# Designing a minibinder against a Clp protease subunit

The target is the ATP-dependent Clp protease proteolytic subunit from Thermomonosporaceae.

Target sequence: MSASFPPEPPPRDPRPFRPGFTPFEEEPLVRSHADDALTPIRVTTYEVHPLRRPRMVMVYGELDGERATEVCSELMTLDALGDGPITMHLRARDMTLDAAFSLVDTIDVLRCPVHALVVGEVGGAALAVLASAQRREMTRHAVLRLDEPTQGFDGTAAELAMREKEHRRLIAALYQRLSEVTGRAVEEIRDDAERRRIFTATQALAYGFVHDVAGMAPPGLT

Starting binder sequence: MSEKLKKLVEKLVEKLKDRPEAKEIIELLLELEKQVPNLQFVLRPPDGRFTLIIINLDDGEAYRIDIDEDGNVTFEPADPAEAEEEQ

Predicted structure:
């Protein structure tokens, strides 16, 4: 049963244009027998046209190394495609230190500045990612959690020793970066992390984690 | 050998009641390895709770040590297959 014709074009759906979409042209299924790897999905692989794509990366959820690699690739792509700031929306309650420092190292080598907006909660190792941004804001009801990241280890005792040493080094790097952006002594950062401090947006601003709280009126307007 | 490991783990449990840090725990495990070869460890220092699994790869003997938030230590034989799943 031969099902395909060249073109009786079915009418395209005239539905309203959706924001953020550029419709892709469909390729006709005109030839060839089974050597066509033509599926509309592959041809219509969803991709926003670069000139219409916002320069934005979403860092949401619990991030491991595989997810961090995807975010790093996205950042590098935006860096190659333009010169303007990259906006990073950040909501990450948990992130491995390895994933966090993959992102930090990537952001550090970009040509474009990164502007972070915290939504919901950012805590633990993800604070290093926040600290790597050149501009840092948080929404009014967002919180930051300063606590020491933990990690499990498997192996021989020698392997555990190596892993614990690496973990300790990354913890020190986390605290050092937080000290640099807040202007507070590393000892104060460490003490607050041991207390597992939670900061409201106003407290985070006062502490030095962020430059501004989005949607809050300036003090002179009350 | 199995009785030797059990006695050494019992001594380790007593030291864990002092709530040592991970570095200190690992130093204790290094000493344990000098006395019993072919051990594997699974260390899980989660929030407020600590789990250590010790596996003798030669005979499959395994022990699980848990320390709760209040410092109570429990110690029991473990199934090596359970330890593998917790990786």
């Amino acid at each position: 049963m031969s099902a395909s014709f060249p073109p009786e074009p079915p009418p395209r759906d005239p539905r309203p244009f959706r924001p953020g979409f550029t419709p892709f042209e469909e390729e006709p299924l005109v030839r060839s027998h089974a050597d066509d790897a033509l599926t509309p999905i592959r041809v219509t692989t969803y991709e926003v046209h670069p000139l219409r794509r916002p320069r934005m990366v979403m860092v949401y959820g619990e991030l491991d190394g595989e997810r961090a690699t995807e975010v790093c690739s996205e950042l590098m792509t935006l860096d190659a495609l333009g010169d303007g700031p990259i906006t990073m929306h950040l909501r990450a309650r948990d992130m491995t230190l390895d994933a966090a420092f993959s992102l930090v190292d990537t952001i550090d080598v970009l040509r474009c500045p990164v502007h972070a907006l915290v939504v919901g909660e950012v805590g633990g190792a993800a604070l290093a990612v926040l600290a790597s941004a050149q501009r840092r804001e948080m929404t009014r009801h967002a919180v930051l959690r300063l606590d020491e990241p933990t990690q499990g280890f498997d192996g021989t005792a020698a392997e555990l020793a190596m892993r614990e040493k690496e973990h300790r080094r990354l913890i020190a790097a986390l605290y050092q970066r937080l000290s640099e952006v807040t202007g507070r002594a590393v000892e104060e950062i460490r003490d607050d992390a041991e207390r597992r401090r939670i900061f409201t947006a106003t407290q985070a601003l006062a502490y030095g984690f962020v430059h501004d709280v989005a949607g809050m009126a300036p003090p002179g307007l009350t | 050998m199995s009785e030797k490991l059990k006695k050494l783990v019992e001594k380790l449990v007593e030291k864990l009641k002092d709530r040592p840090e991970a570095k200190e725990i690992i130093e204790l495990l290094l000493e344990l390895e000098k006395q019993v070869p072919n051990l594997q460890f699974v260390l899980r220092p989660p929030d407020g709770r600590f789990t250590l699994i010790i596996i003798n790869l030669d005979d499959g003997e395994a022990y699980r040590i848990d320390i709760d938030e209040d410092g109570n230590v429990t110690f029991e034989p473990a199934d090596p297959a359970e330890a593998e799943e917790e990786q």

All structures and binding changes described here are computed predictions, not measurements.

## 1. L39Y

With L39Y, computed binding goes down sharply from the starting design. Binder L39 sits in strand 1 and only grazes target T156. With tyrosine there, the binder can no longer be placed reliably on the target. The larger ring may fit poorly at this edge of the interface, but the weak original contact does not explain so large a loss. The starting design remains the current lead.

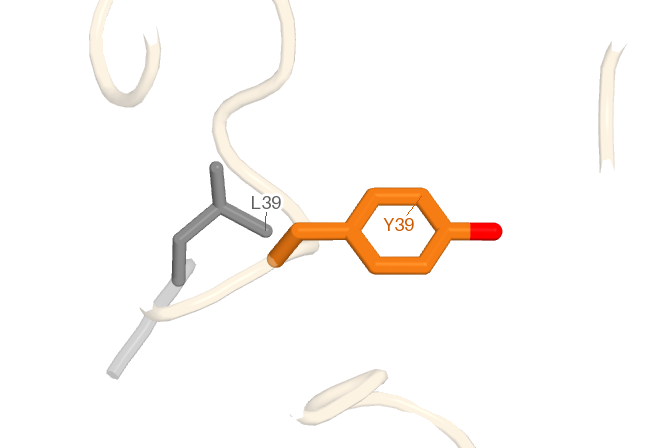
L39Y is overlaid on the earlier pose, with the old side chain gray and the new one orange; target residues, blue in other close-ups, are too distant to appear. Here and below, any dashes link polar atoms that lie close in one sampled model; the text goes by what most predictions agree on, which may be fewer bonds.

## 2. L30F+E33F+D47T

L30F+E33F+D47T ranks far lower than the current lead and is dropped. In the lead, L30 and E33 of binder helix 2 both rest against target A157, and E33 also hydrogen-bonds to its backbone. Binder D47, in a loop, makes no lasting contact.

The variant has no dependable binding geometry. Phenylalanine cannot supply the glutamate's hydrogen bond, which is a plausible cost, but this variant does not separate the three mutations.

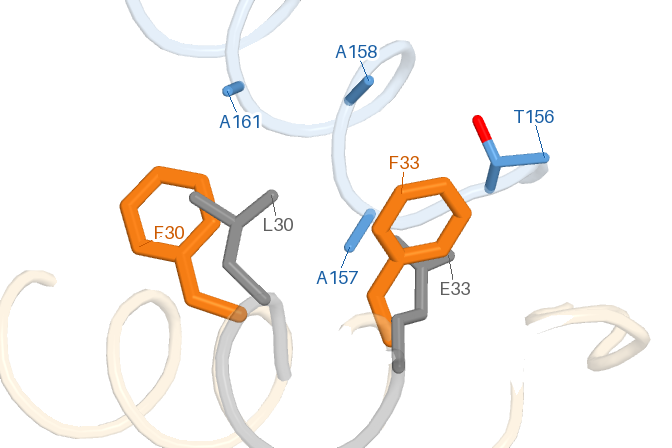
E33F and L30F are overlaid on the earlier pose beside target T156, A157, A158 and A161.

## 3. K23V+L39R+P45E

The calculation strongly disfavors K23V+L39R+P45E, so the current lead stands. Binder K23, in helix 2, brushes target E164, while binder L39 brushes target T156. Further along strand 1, P45 lies against target Q151 and G152.

No well-defined complex emerges after the mutations. Trading a compact, rigid proline for a flexible, charged glutamate could unsettle that end of the strand. However, this is also the second severe loss involving L39, so the cause remains open.

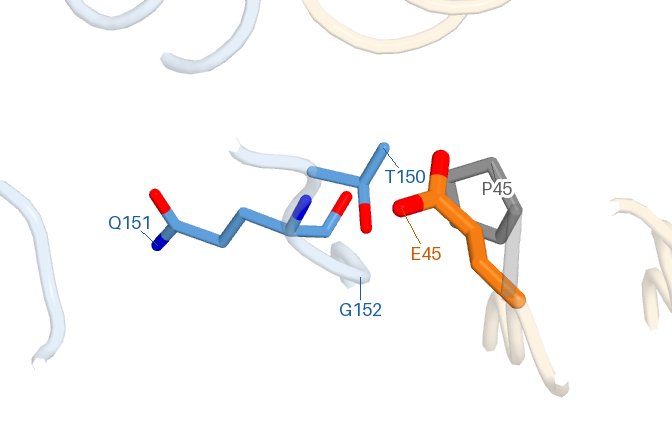
P45E is superimposed on the earlier pose near target T150, Q151 and G152.

## 4. L29F

L29F leaves computed binding about the same and is not kept. Binder L29, in helix 2, only just reaches target A157 and L160, whereas phenylalanine makes firmer contact with L160. Elsewhere, the salt bridge between binder R44 and target D154 disappears. The hydrophobic gain and the electrostatic loss may roughly cancel.

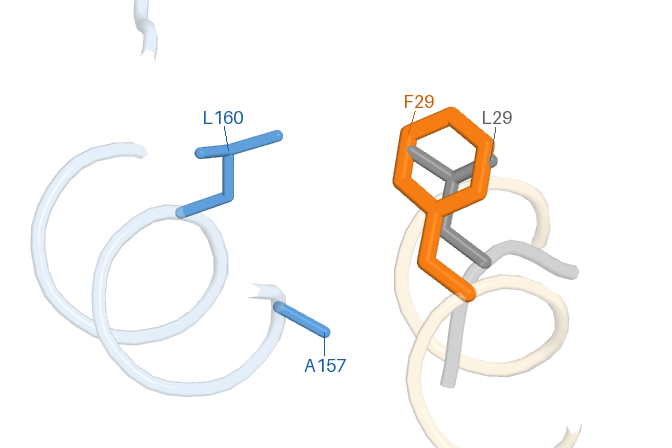
L29F is shown with target A157 and L160.

## 5. I26S

I26S is predicted to diminish binding. From binder helix 2, I26 nestles against L160, A161 and E164 on the target helix. Serine retains only a glancing contact with A161, although binder F41 now reaches target L160.

A small polar side chain probably leaves this largely nonpolar patch poorly covered, and the new F41 contact does not make up the difference. The current lead keeps I26.

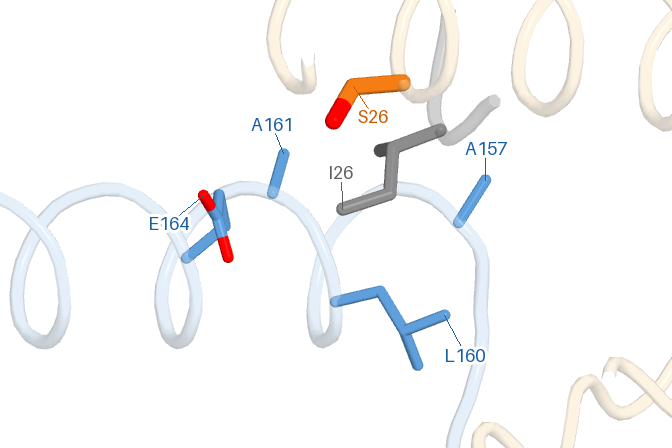
I26S appears with target A157, L160, A161 and E164.

## 6. A22Q+F41I+L43I

A22Q+F41I+L43I ranks about level with the current lead and is not adopted. In binder helix 2, A22 hardly reaches target E164, while glutamine lies against it and forms a hydrogen bond.

In strand 1, binder positions 41 and 43 keep their backbone hydrogen bonds to target G155 and F153, respectively. Such bonds pair the strands through main-chain atoms, so they can survive a change of side chain. I41 retains the contact with target A157 but loses T156, and I43 adds contacts with target F153 and L160.

Elsewhere, binder L30 gains target A158. Binder Q40 shifts from target G155 to D154, where it forms a hydrogen bond, and binder R44 loses its salt bridge. An interface can therefore rearrange considerably with no net predicted benefit.

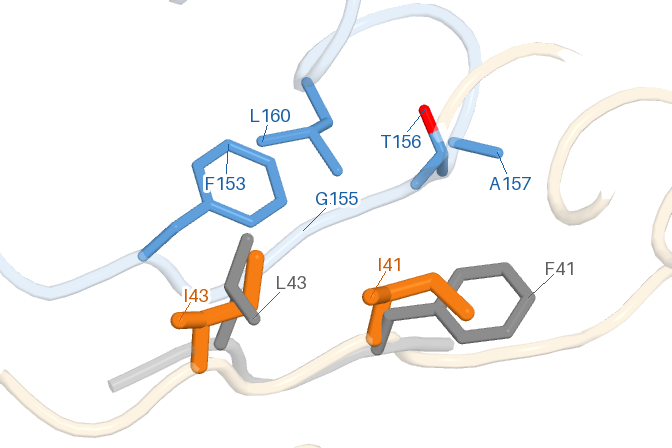
F41I and L43I are shown with target F153, G155, T156, A157 and L160.

## 7. I26W+E33S+G48Q

Computed binding falls steeply with I26W+E33S+G48Q, and the current lead is unchanged. Before mutation, binder I26 covers target L160, A161 and E164, and binder E33 hydrogen-bonds to the backbone of target A157. G48, in a binder loop, skims target R196.

The variant's placement is too uncertain to assign contacts. Tryptophan may be too bulky, serine may be too short to reach the target backbone, or the loop may need glycine's flexibility. None can be singled out.

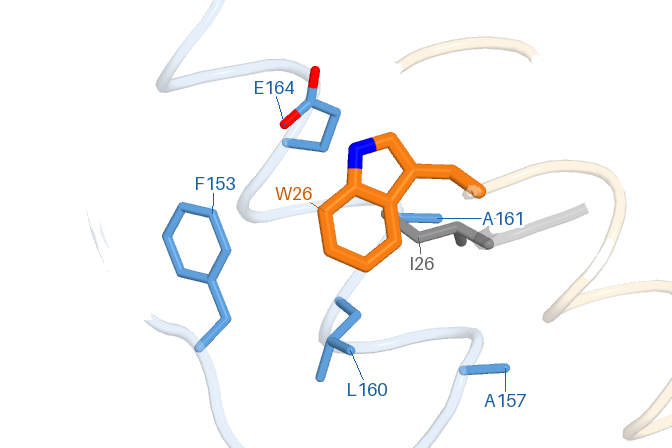
I26W is drawn with target F153, A157, L160, A161 and E164.

## 8. L30I+F41M+L43M

L30I+F41M+L43M is predicted to be harmful and is set aside. Binder I30 meets target A157 as leucine does, and both methionines preserve the backbone bonds to target G155 and F153. The visible difference is at binder position 41, where methionine contacts target L160 in place of T156 and A157.

Losing the aromatic ring may loosen the fit, and flexible methionines generally cost more entropy to hold in place. The loss, however, can be assigned only to the combination.

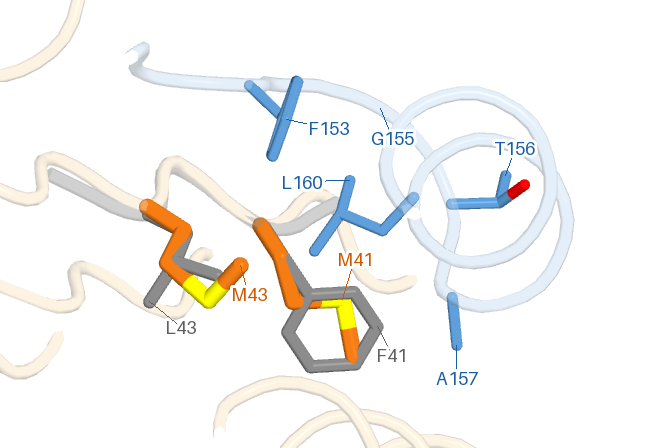
F41M and L43M appear alongside target F153, G155, T156, A157 and L160.

## 9. V42H

V42H is predicted to boost binding, and this variant becomes the current lead. Binder V42, in strand 1, rests against target D154 but offers its carboxylate no polar partner. Histidine keeps that contact and adds a hydrogen bond. Neighboring binder F41 also gains contact with target L160.

Side chains alternate between the two faces of a strand, so adjacent positions can need different chemistry. Position 42 faces an acidic residue, and the new hydrogen bond is a likely source of the improvement.

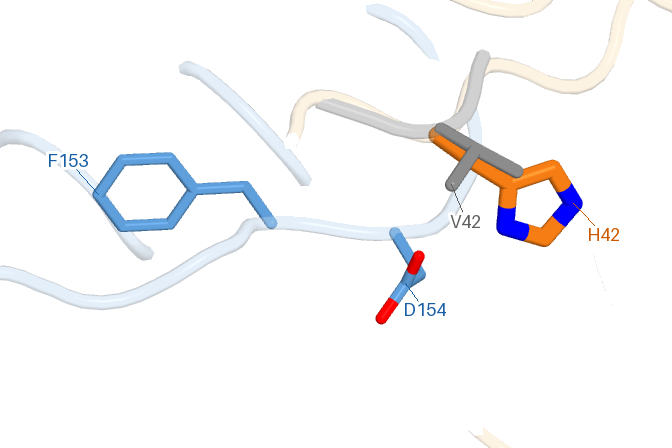
V42H is shown with target F153 and D154.

## 10. A78I

Adding A78I to the current lead is predicted to be harmless, with no clear gain. Position 78 lies in a binder loop, where neither alanine nor isoleucine makes a persistent target contact. The extra hydrophobic bulk appears to have nothing on the target to cover, and the variant is not kept.

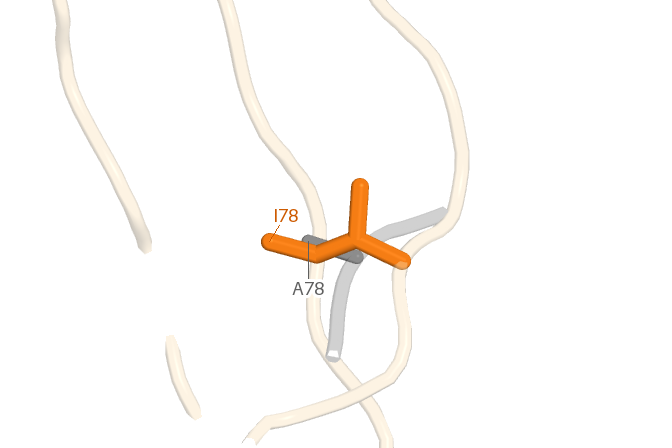
A78I is shown with no target residue near enough to draw.

## 11. F41L

With F41L, computed binding goes down. In the current lead, binder F41 spans target T156, A157 and L160 while its backbone bonds to G155. Leucine preserves all of this except the T156 contact.

This single mutation shows that hydrophobicity alone does not match phenylalanine here. The broad ring probably fits better where the target strand turns into a helix. Isoleucine and methionine also lose T156, although the accompanying mutations in variant 6 may compensate. F41 stays.

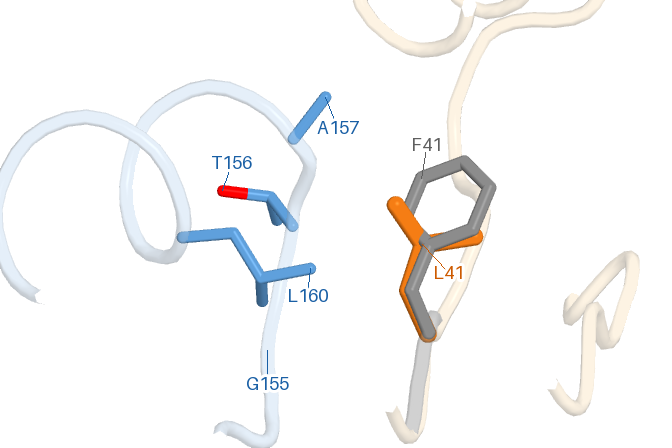
F41L is drawn beside target G155, T156, A157 and L160.

## 12. K23R+E61V+A83V

K23R+E61V+A83V is neither favored nor disfavored by the calculation, so the current lead holds. Binder K23 lightly touches target E164, whereas arginine sits near the similarly positive target R168. Any repulsion has no clear net effect. Binder positions 61, in strand 3, and 83, in helix 3, have no stable target contact before or after mutation.

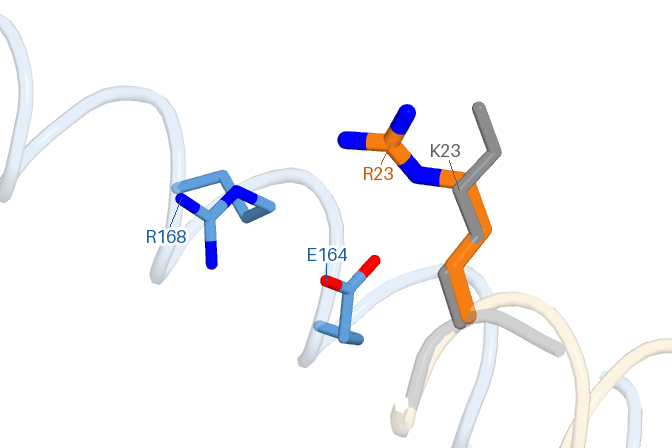
K23R appears with target E164 and R168.

## 13. E21D+P46K+A78I

E21D+P46K+A78I ranks higher and becomes the current lead, with V42H retained. Binder positions 21 and 78 are in loops and position 46 is in strand 1. None engages the target consistently, with either its old or its new side chain. The gain in contact is elsewhere, as binder K23 settles against target E164.

The contacts do not directly explain the result, though a subtle adjustment of helix 2 or strand 1 is possible. A78I is neutral alone in variant 10, which points toward the other mutations or a combined effect.

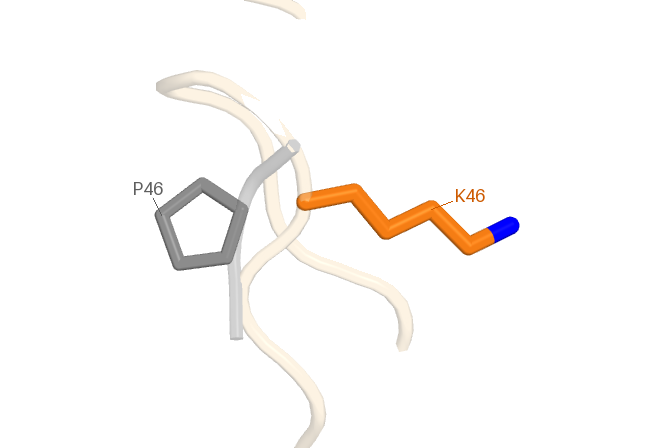
P46K is shown with no target residue within drawing range.

## 14. K23R+L30F+E85A

Computed binding holds roughly steady with K23R+L30F+E85A, which is not carried forward. Binder F30 extends leucine's contact with target A157 to A158 and A161. In exchange, binder R23 meets target E164 more loosely than lysine does, and binder E33 loses a contact with target T156 that is present in the current lead. Position 85, in binder helix 3, has no regular target contact either way. Gains and losses may balance.

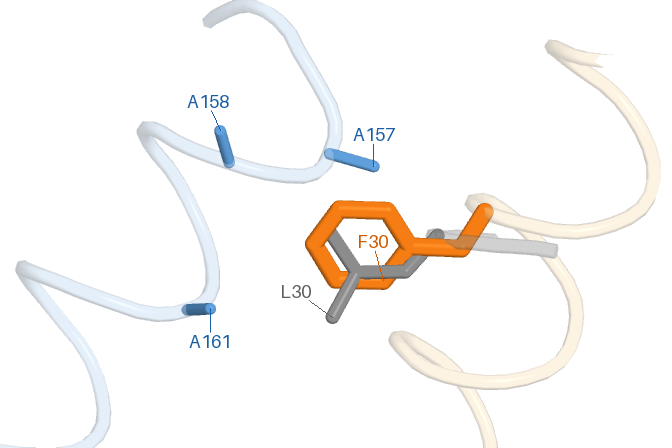
L30F is shown with target A157, A158 and A161.

## 15. L30F

L30F alone ranks about the same as the current lead, which keeps leucine. The ring again reaches target A157, A158 and A161. Meanwhile, binder K23, E33 and P45 lose their contacts with target E164, T156 and T150, respectively.

The larger side chain seems to gain local contact at the expense of fit elsewhere. Its tolerance here suggests that L30F alone does not explain the collapse of variant 2, although the background sequence differs.

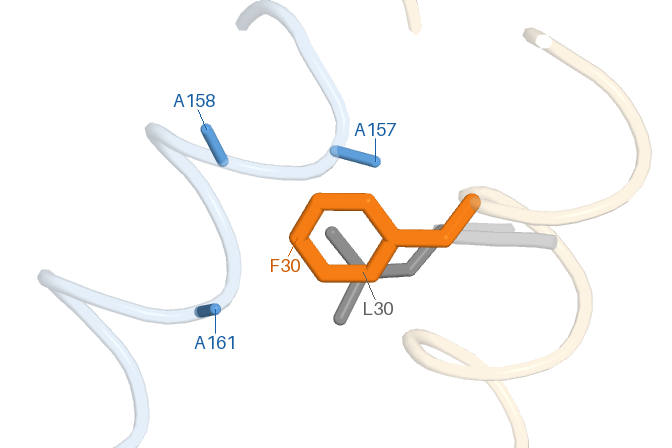
L30F is drawn next to target A157, A158 and A161.

## The final design

The best design is variant 13, which carries E21D+V42H+P46K+A78I relative to the start. It ranks far higher than the starting design, and its interface is predicted with confidence.

Final binder sequence: MSEKLKKLVEKLVEKLKDRPDAKEIIELLLELEKQVPNLQFHLRPKDGRFTLIIINLDDGEAYRIDIDEDGNVTFEPIDPAEAEEEQ

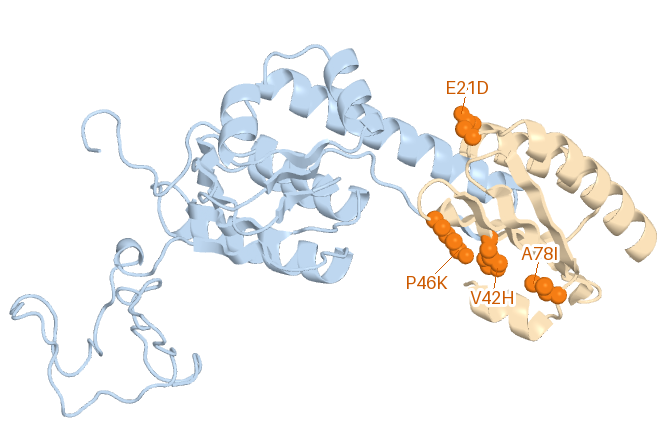
The whole final complex is shown with the target pale blue, the binder pale orange and the side chains that differ from the start as orange spheres.

## What this target wants from a binder

The predictions favor a binder strand paired with target F153 to G155, through backbone hydrogen bonds from binder positions 41 and 43. Phenylalanine is preferred at 41, where it covers target T156, A157 and L160. Target D154 is best served by polar partners, with binder H42 supplying a hydrogen bond and R44 a salt bridge. Binder Q40 and P45 flank this stretch, meeting target G155 on one side and T150 and Q151 on the other.

Binder helix 2 covers the target helix. The favored arrangement has a medium-sized hydrophobic residue at 26, leucine or phenylalanine at 30, and K23 against target E164. Binder E33 hydrogen-bonds to the backbone of target A157 and A158, where the exposed amide groups at the start of a helix suit a carboxylate.

The predictions disfavor serine at binder position 26, leucine at 41 and especially tyrosine at 39. Replacing E33 or P45, or placing tryptophan at 26, also looks risky, though that evidence comes only from combined mutations. Extra aromatic bulk at 29 or 30 brings no predicted advantage, as its new contacts come with losses elsewhere.